# Substitutions in a nanobody directed at a bacterial DUF1016 domain

The starting design is a 117-residue nanobody (VHH) modelled against a largely helical surface of a bacterial DUF1016 N-terminal domain-containing protein. All structures and outcomes here come from computation, not from experiment.

Target sequence: MKKDDITALYTPDFIQEIKRIVTNARQKAYAAINSAMVEAYWQMGKRIVEQEQQGKDRADYGSQLLKSLSKELTAEFGKGFPVNSLYYFRQFYLAFPEKLPTAWGILTCHITSVC

Starting binder sequence: QVQLVESGGGLVQSGDSLRLSCTASGRSIIGYITGWYRQAPGKRRELVADIFLFDMTHYADSVKGRFTISRDNTKDTVYLQMNSLKPEDTAVYYCNANAPFLGEEYWGKGTQVTVSS

Here is the predicted structure of the unmutated complex.
Amino acid sequence: MKKDDITALYTPDFIQEIKRIVTNARQKAYAAINSAMVEAYWQMGKRIVEQEQQGKDRADYGSQLLKSLSKELTAEFGKGFPVNSLYYFRQFYLAFPEKLPTAWGILTCHITSVC
Amino acid sequence: QVQLVESGGGLVQSGDSLRLSCTASGRSIIGYITGWYRQAPGKRRELVADIFLFDMTHYADSVKGRFTISRDNTKDTVYLQMNSLKPEDTAVYYCNANAPFLGEEYWGKGTQVTVSS
């Protein structure tokens, strides 16, 4: 009854349980953030493609659309929306045009590299 | 927080190959747009290549066909395979990870690549 009998406030099991609670909460929070981020990518891609269809008859409409959109988003939200990123969102939607795949399916594929 | 650490830079001769690595630590960056930028002295930093979900990739015109970006998610590592290097490829190469809808962007400290004639 050395350390445990007099000055020990708790067992190692207690600390490990508290650590698991923190780790699990972080994983759940990050999974929710990743899910929201993936949905935003898809929704922006969808709206871009829809807009391209409306302007399809105009020469260079698609490239001018992305350039103009990048300028507007950069002015409002700062950098993070270069034309290349908007093109990625467009391509993401085109890969799944019927509906947004579940966040689980996307994360599993991305983590394991098995699709 | 996320830390990005580059490695694999060095001095090589024209025509040689190098492979850069960037490893993320702290928190996972799955779902970020990740990639490589470079900056030569007196020039603006420019995108070299990046990689997105489902290994969608984009390359600067100046490196297409010579450079290949790839990723190993089990190691949180992004690679840049640089073949047929030219003196014009001489720059500091920076790893970047960006999640625009989260307003999050991380940069590595850079690794020097020098290509002699």

Residues are numbered sequentially along each chain, not by an antibody scheme. In the binder's CDR1, I30 rests against target H110 and I111, and Y32 against target M37. In CDR2, F52, L53, F54 and M56 cover an aromatic patch that includes target Y41, Y88, F89 and F92. In CDR3, F101 reaches target A40, Y41, M44, F81 and F89.

Each trial makes substitutions in the binder and is compared with the parent, the best design up to that point.

## Trial 1: Y32W + F101L

Swapping in Y32W + F101L is predicted to leave the nanobody a much stronger binder. Binder W32 gives up the tyrosine's contact with target M37 and hydrogen-bonds to target N34, as binder S28 and I30 now do too. The smaller L101 loses target M44, F81 and F89 but keeps A40 and Y41, adds M37, and forms a backbone hydrogen bond to Y41, while binder G31 loses its own.

Anchoring CDR1 on the N34 amide plausibly outweighs the lost packing, although neither substitution can be credited alone. This design becomes the parent.

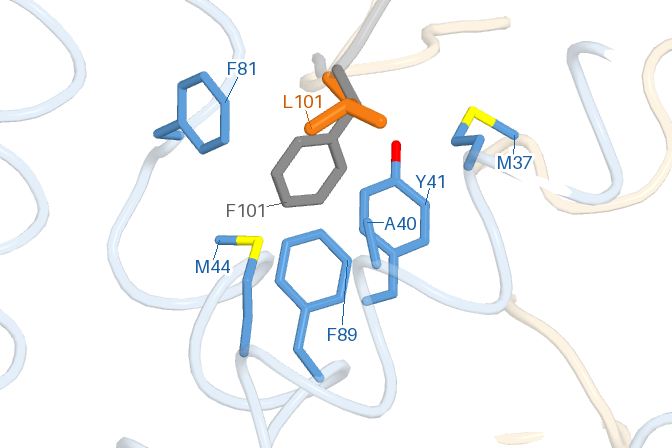
F101L near target M37, A40, Y41 and F81, with the old side chain gray, the new one orange and target residues blue. Only one of the repeated predictions is pictured each time, with dashes for its possible hydrogen bonds; the discussion ignores those that don't recur across predictions.

## Trial 2: I33S + F52E

In the model, I33S + F52E lowers affinity sharply. Binder I33, in CDR1, lies against target S85 and Y88, whereas serine finds no lasting contact. Binder F52 spans target Y41, Y88 and F89, but glutamate retains only Y88. Binder D50 also loses its hold on that tyrosine. A charged group is probably ill suited to this cluster of rings, and the parent is kept.

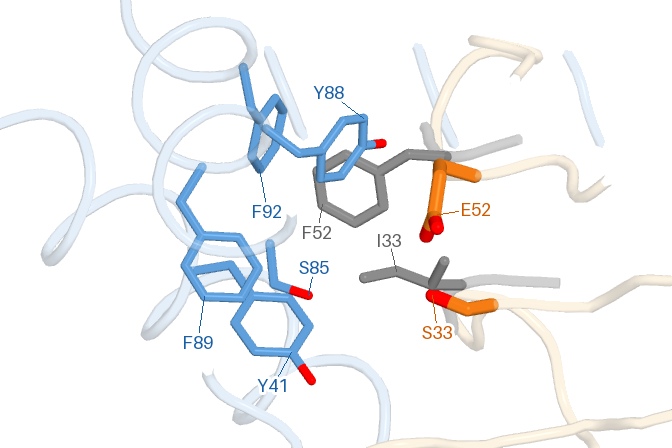
F52E and I33S beside target Y41, S85, Y88 and F89.

## Trial 3: F52P + E105D

With F52P + E105D in place, predicted binding is far weaker than for the parent. Proline at binder position 52 touches target Y88 but loses Y41 and F89. In CDR3, binder E105 forms a salt bridge with target K79 that D105 does not maintain, perhaps because aspartate is one carbon shorter. Small packing gains by binder L53 and L101 evidently do not compensate, so the parent stands.

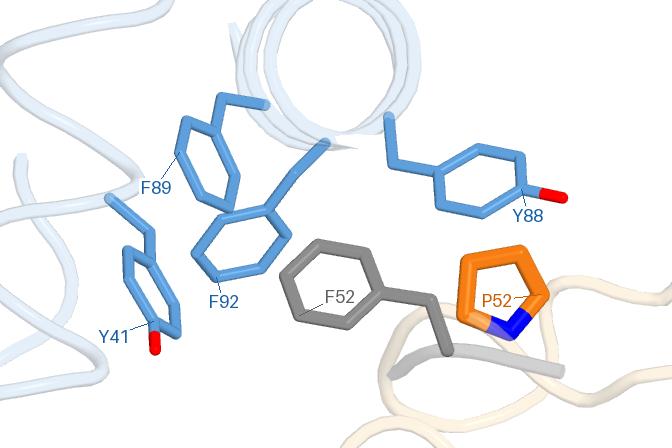
F52P among target Y41, Y88, F89 and F92.

## Trial 4: G31F + F52I

The binder receives G31F + F52I, and the computed outcome is a steep decline. The variant has no reliable modelled placement, so its contacts cannot be read. In the parent, binder G31 just grazes target M37, V38 and Y41, where a phenyl ring may not fit. Isoleucine at 52 remains hydrophobic but lacks the flat face that meets the target's rings. Neither substitution is kept.

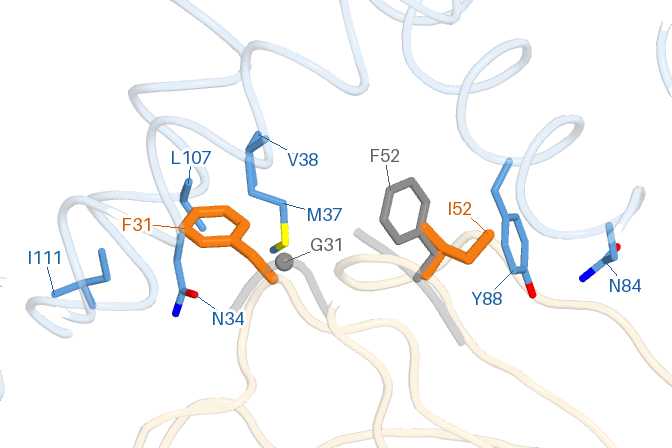
F52I and G31F, laid onto the parent's pose, near target M37, V38, N84 and Y88.

## Trial 5: I30L + F52G

Under I30L + F52G, the interface is expected to become much weaker. Again the model cannot settle on a pose. Leucine is a mild replacement for binder I30, which meets target L107, H110 and I111, whereas glycine removes the side chain at 52 altogether. The latter is the likelier cause, though the pair does not prove it. The parent is unchanged.

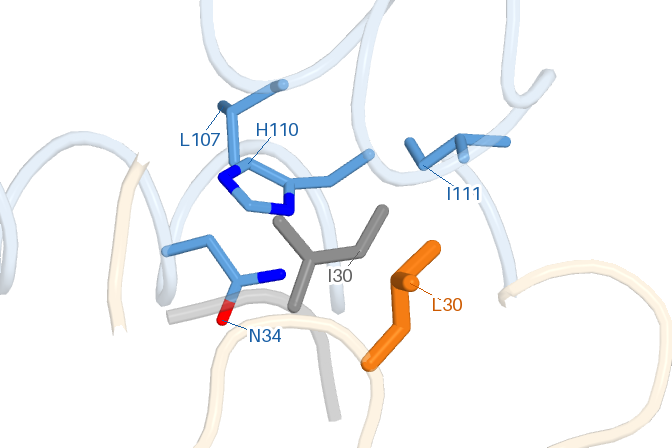
I30L next to target N34, L107, H110 and I111.

## Trial 6: L101F + L102G

Introducing L101F + L102G gives a far weaker predicted binder, with no dependable pose. Phenylalanine at 101 was accommodated in the starting design, so suspicion falls on the removal of binder L102, which covers the hydrophobic target residues I33 and M37. Glycine may also loosen CDR3, and F101 may fit less well now that W32 is present. The pair is discarded.

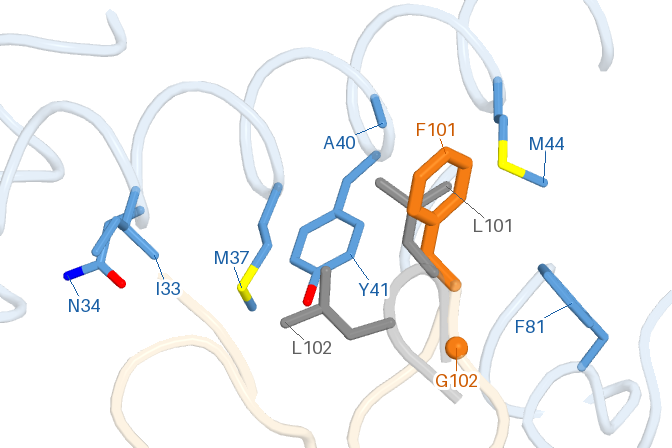
L101F and L102G by target I33, M37, A40 and Y41.

## Trial 7: I30T + F54Y

The modelled effect of I30T + F54Y is to lower affinity. Binder T30 preserves the backbone hydrogen bond to target N34 and still touches L107 and H110, but loses I111. Binder Y54 keeps the phenylalanine's contacts with target F92 and F96 and adds I106 and C109. Both substitutions bring a hydroxyl into largely nonpolar surroundings, which may cost more than the added contact returns. The parent stays.

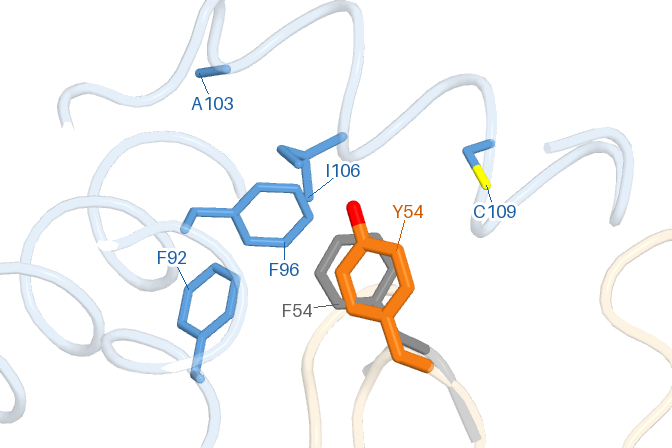
F54Y alongside target F92, F96, I106 and C109.

## Trial 8: S28T + T57D

With S28T + T57D, predicted binding is about the same as for the parent. Binder T28 loses the serine's side-chain hydrogen bond to target N34, keeps the backbone one, and gains contact with target Y30, perhaps an even exchange. Binder position 57, in CDR2, only brushes target Y88 with either side chain, which may explain why a charge is tolerated there. The parent is retained.

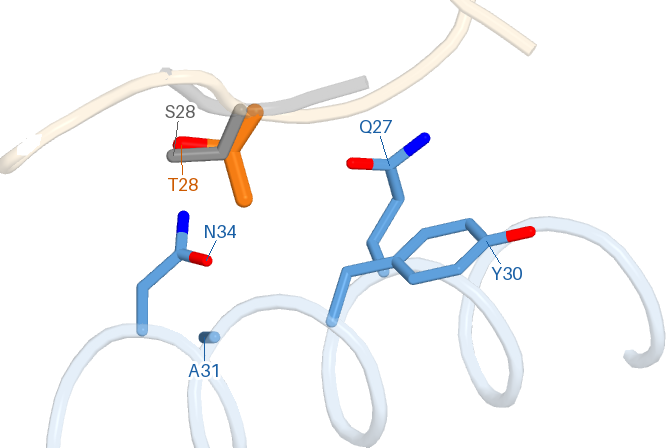
S28T close to target Q27, Y30, A31 and N34.

## Trial 9: R27W + I30T

The change is R27W + I30T, and the predicted result is a large decline. Binder W27 leans on target Y30 as the arginine does, while T30 holds I111 but loses L107 and H110. Binder S28 and W32 both lose their hydrogen bonds to target N34. Because I30T leaves those bonds intact in trial 7, the bulky W27 may be displacing CDR1. Neither substitution goes forward.

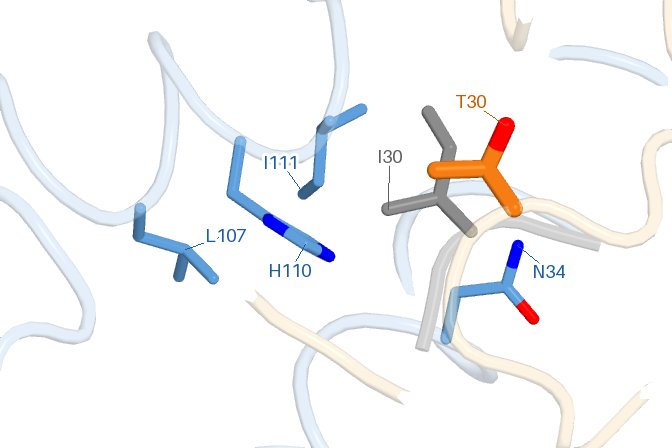
I30T facing target N34, L107, H110 and I111.

## Trial 10: H58T + L102W

Under H58T + L102W, the computed interface becomes far weaker. In CDR2, binder T58 keeps the histidine's contacts and adds hydrogen bonds to target N84 and Y88. Binder W102 still meets target I33 but loses M37, suggesting that the indole fits this site less well than leucine. These contacts scarcely explain so large a decline, and they show that extra hydrogen bonds guarantee nothing. The parent remains.

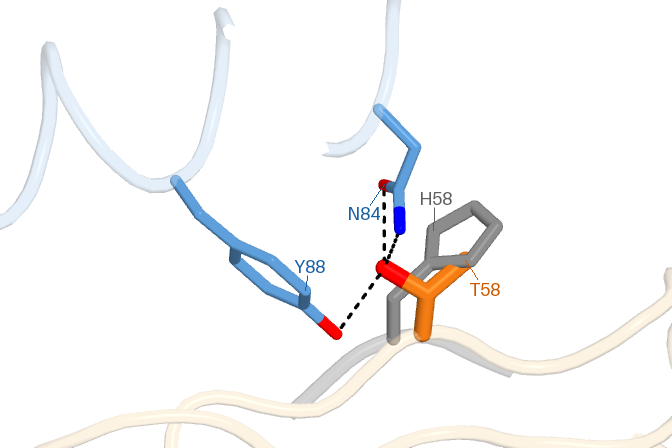
H58T beside target N84 and Y88.

## Trial 11: A99S + L101K

Swapping in A99S + L101K is expected to leave a much weaker binder. No trustworthy pose emerges. In the parent's CDR3, A99 touches target M37 and L101 nestles against M37, A40 and Y41. A hydroxyl and a positive charge would probably have to shed water here with little in return. The pair is dropped.

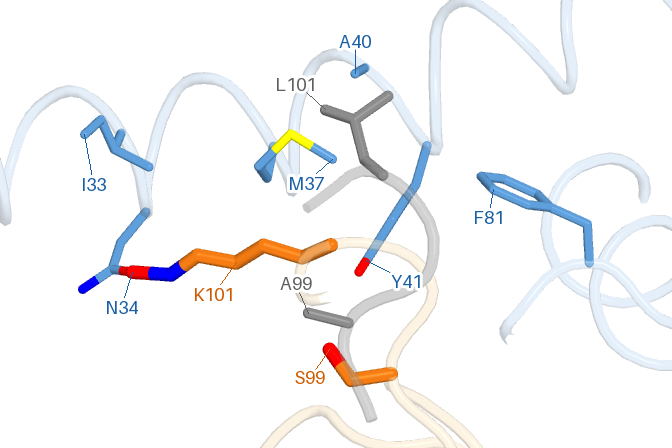
L101K and A99S near target M37, A40, Y41 and F81.

## Trial 12: F54Y + L101N

According to the model, F54Y + L101N greatly lowers affinity. The binder's position on the target becomes uncertain. Since F54Y is compatible with a defined pose in trial 7, L101N is the stronger suspect. Asparagine is close to leucine in size but polar, suggesting that the site around target M37 and A40 needs hydrophobic character as well as shape. The parent is kept.

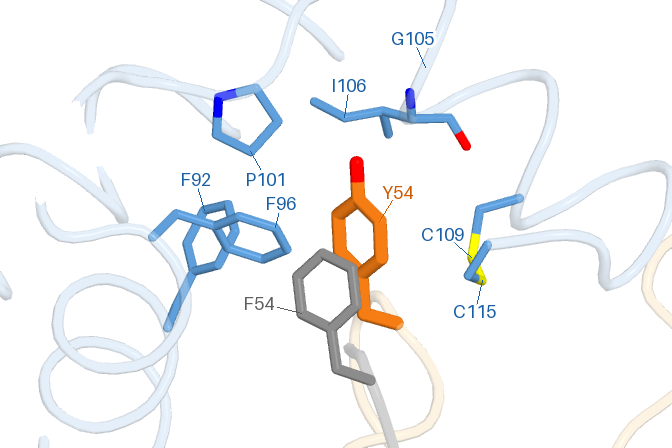
F54Y amid target F92, F96, I106 and C109.

## Trial 13: I30Q + F52L

With I30Q + F52L, modelled binding is weaker than for the parent. Binder Q30 keeps the backbone bond to target N34 and contact with L107, but loses H110 and I111. Binder L52 holds target Y41 and Y88 but misses F89, and binder L101 loses its backbone bond to Y41. Leucine seems to fill part of the phenylalanine's role, which could be why the decline is not steeper. Neither substitution is adopted.

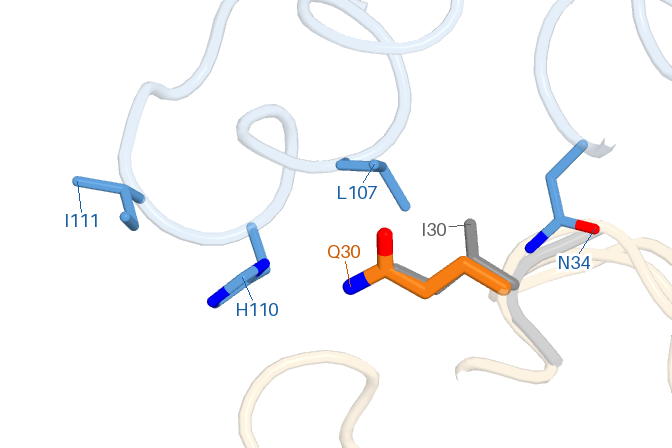
I30Q by target N34, L107, H110 and I111.

## Trial 14: I30W + F54L

The binder is given I30W + F54L, and the predicted outcome is an improvement. Binder W30 keeps the backbone hydrogen bond to target N34 but leaves L107, H110 and I111 for V38, A103 and I106. Binder L54 retains target F96 and exchanges F92 for C109.

The broad indole plausibly covers a nonpolar patch that isoleucine does not reach, and the smaller leucine may give it room, since both now contact the same stretch of the target. Their separate contributions are unknown. This design becomes the parent.

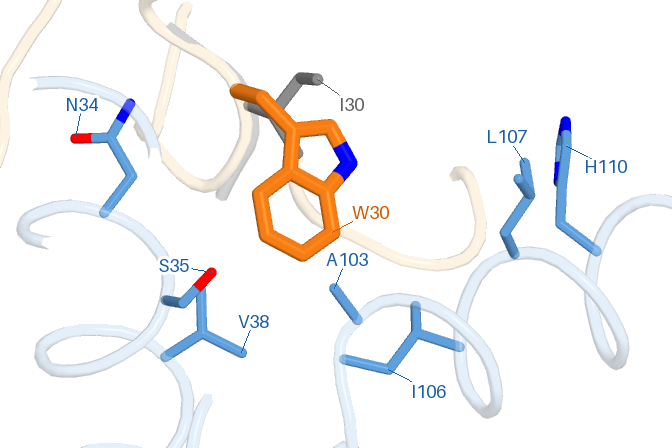
I30W among target N34, V38, A103, I106 and H110.

## Trial 15: I33V + L101R

Under I33V + L101R, the interface is predicted to weaken greatly. The model offers no convincing arrangement of the complex. Valine only trims the binder side chain that meets target S85 and Y88, whereas arginine brings a large charged group to target M37, A40 and Y41. The results with lysine and asparagine also point to position 101. The parent from trial 14 stands.

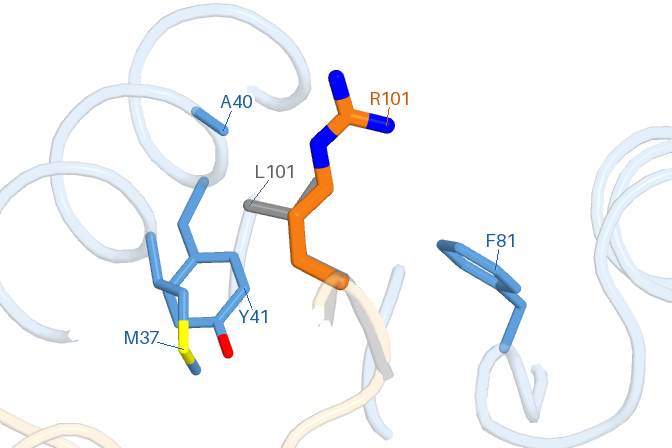
L101R near target M37, A40, Y41 and F81.

## Trial 16: G26D + F52Y

Making G26D + F52Y leaves a much weaker predicted binder. Position 26, in CDR1, only skims the target before and after. Binder Y52 hydrogen-bonds to target S85 and stays against Y88 but loses Y41 and F89, while binder D50 loses its hydrogen bonds to Y88. The hydroxyl may draw the ring out of its seat, although losing glycine's flexibility at 26 could contribute. The parent is retained.

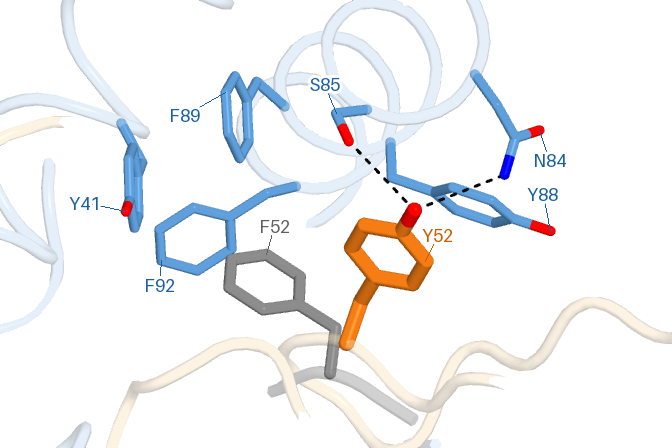
F52Y with target Y41, S85, Y88 and F89.

## The final design

The best design overall is that of trial 14, carrying I30W + Y32W + F54L + F101L. It is predicted to bind far better than the starting design, and its interface is modelled with moderate confidence.

Final binder sequence: QVQLVESGGGLVQSGDSLRLSCTASGRSIWGWITGWYRQAPGKRRELVADIFLLDMTHYADSVKGRFTISRDNTKDTVYLQMNSLKPEDTAVYYCNANAPLLGEEYWGKGTQVTVSS

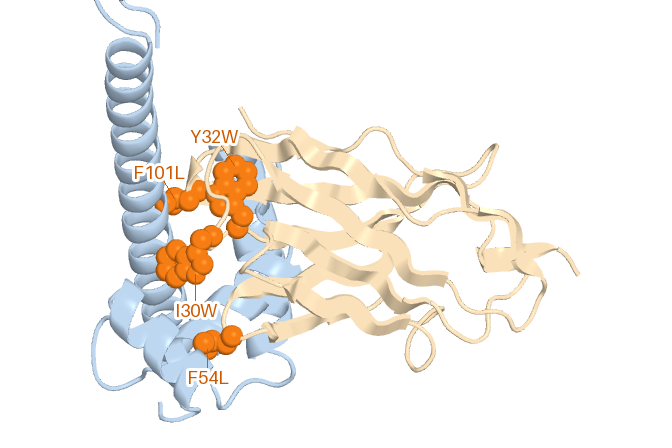
The whole final complex, with the target pale blue, the binder pale orange and side chains that differ from the start as orange spheres.

## What this target wants from a binder

Every trial pairs substitutions, so preferences at single positions are inferences. The predictions favor phenylalanine at binder position 52, against target Y41, Y88 and F89; every variant replacing it fares worse, even with tyrosine. They favor leucine at 101 and 102, over the target surface formed by I33, M37, A40 and Y41. Tryptophan at 30, facing target V38, A103 and I106, does best together with leucine at 54, facing F96 and C109.

Around this hydrophobic core, the favored designs hydrogen-bond to target N34 through binder S28, W32 and the backbone at 30. They also hold target Y88 with binder I33 and D50, and pair binder E105 with target K79.

The predictions argue against polar or charged side chains at binder positions 30, 52 and 101, against glycine or tryptophan at 102, and, more tentatively, against added bulk at 27 and 31. A new hydrogen bond appears to be a poor trade when it costs hydrophobic contact.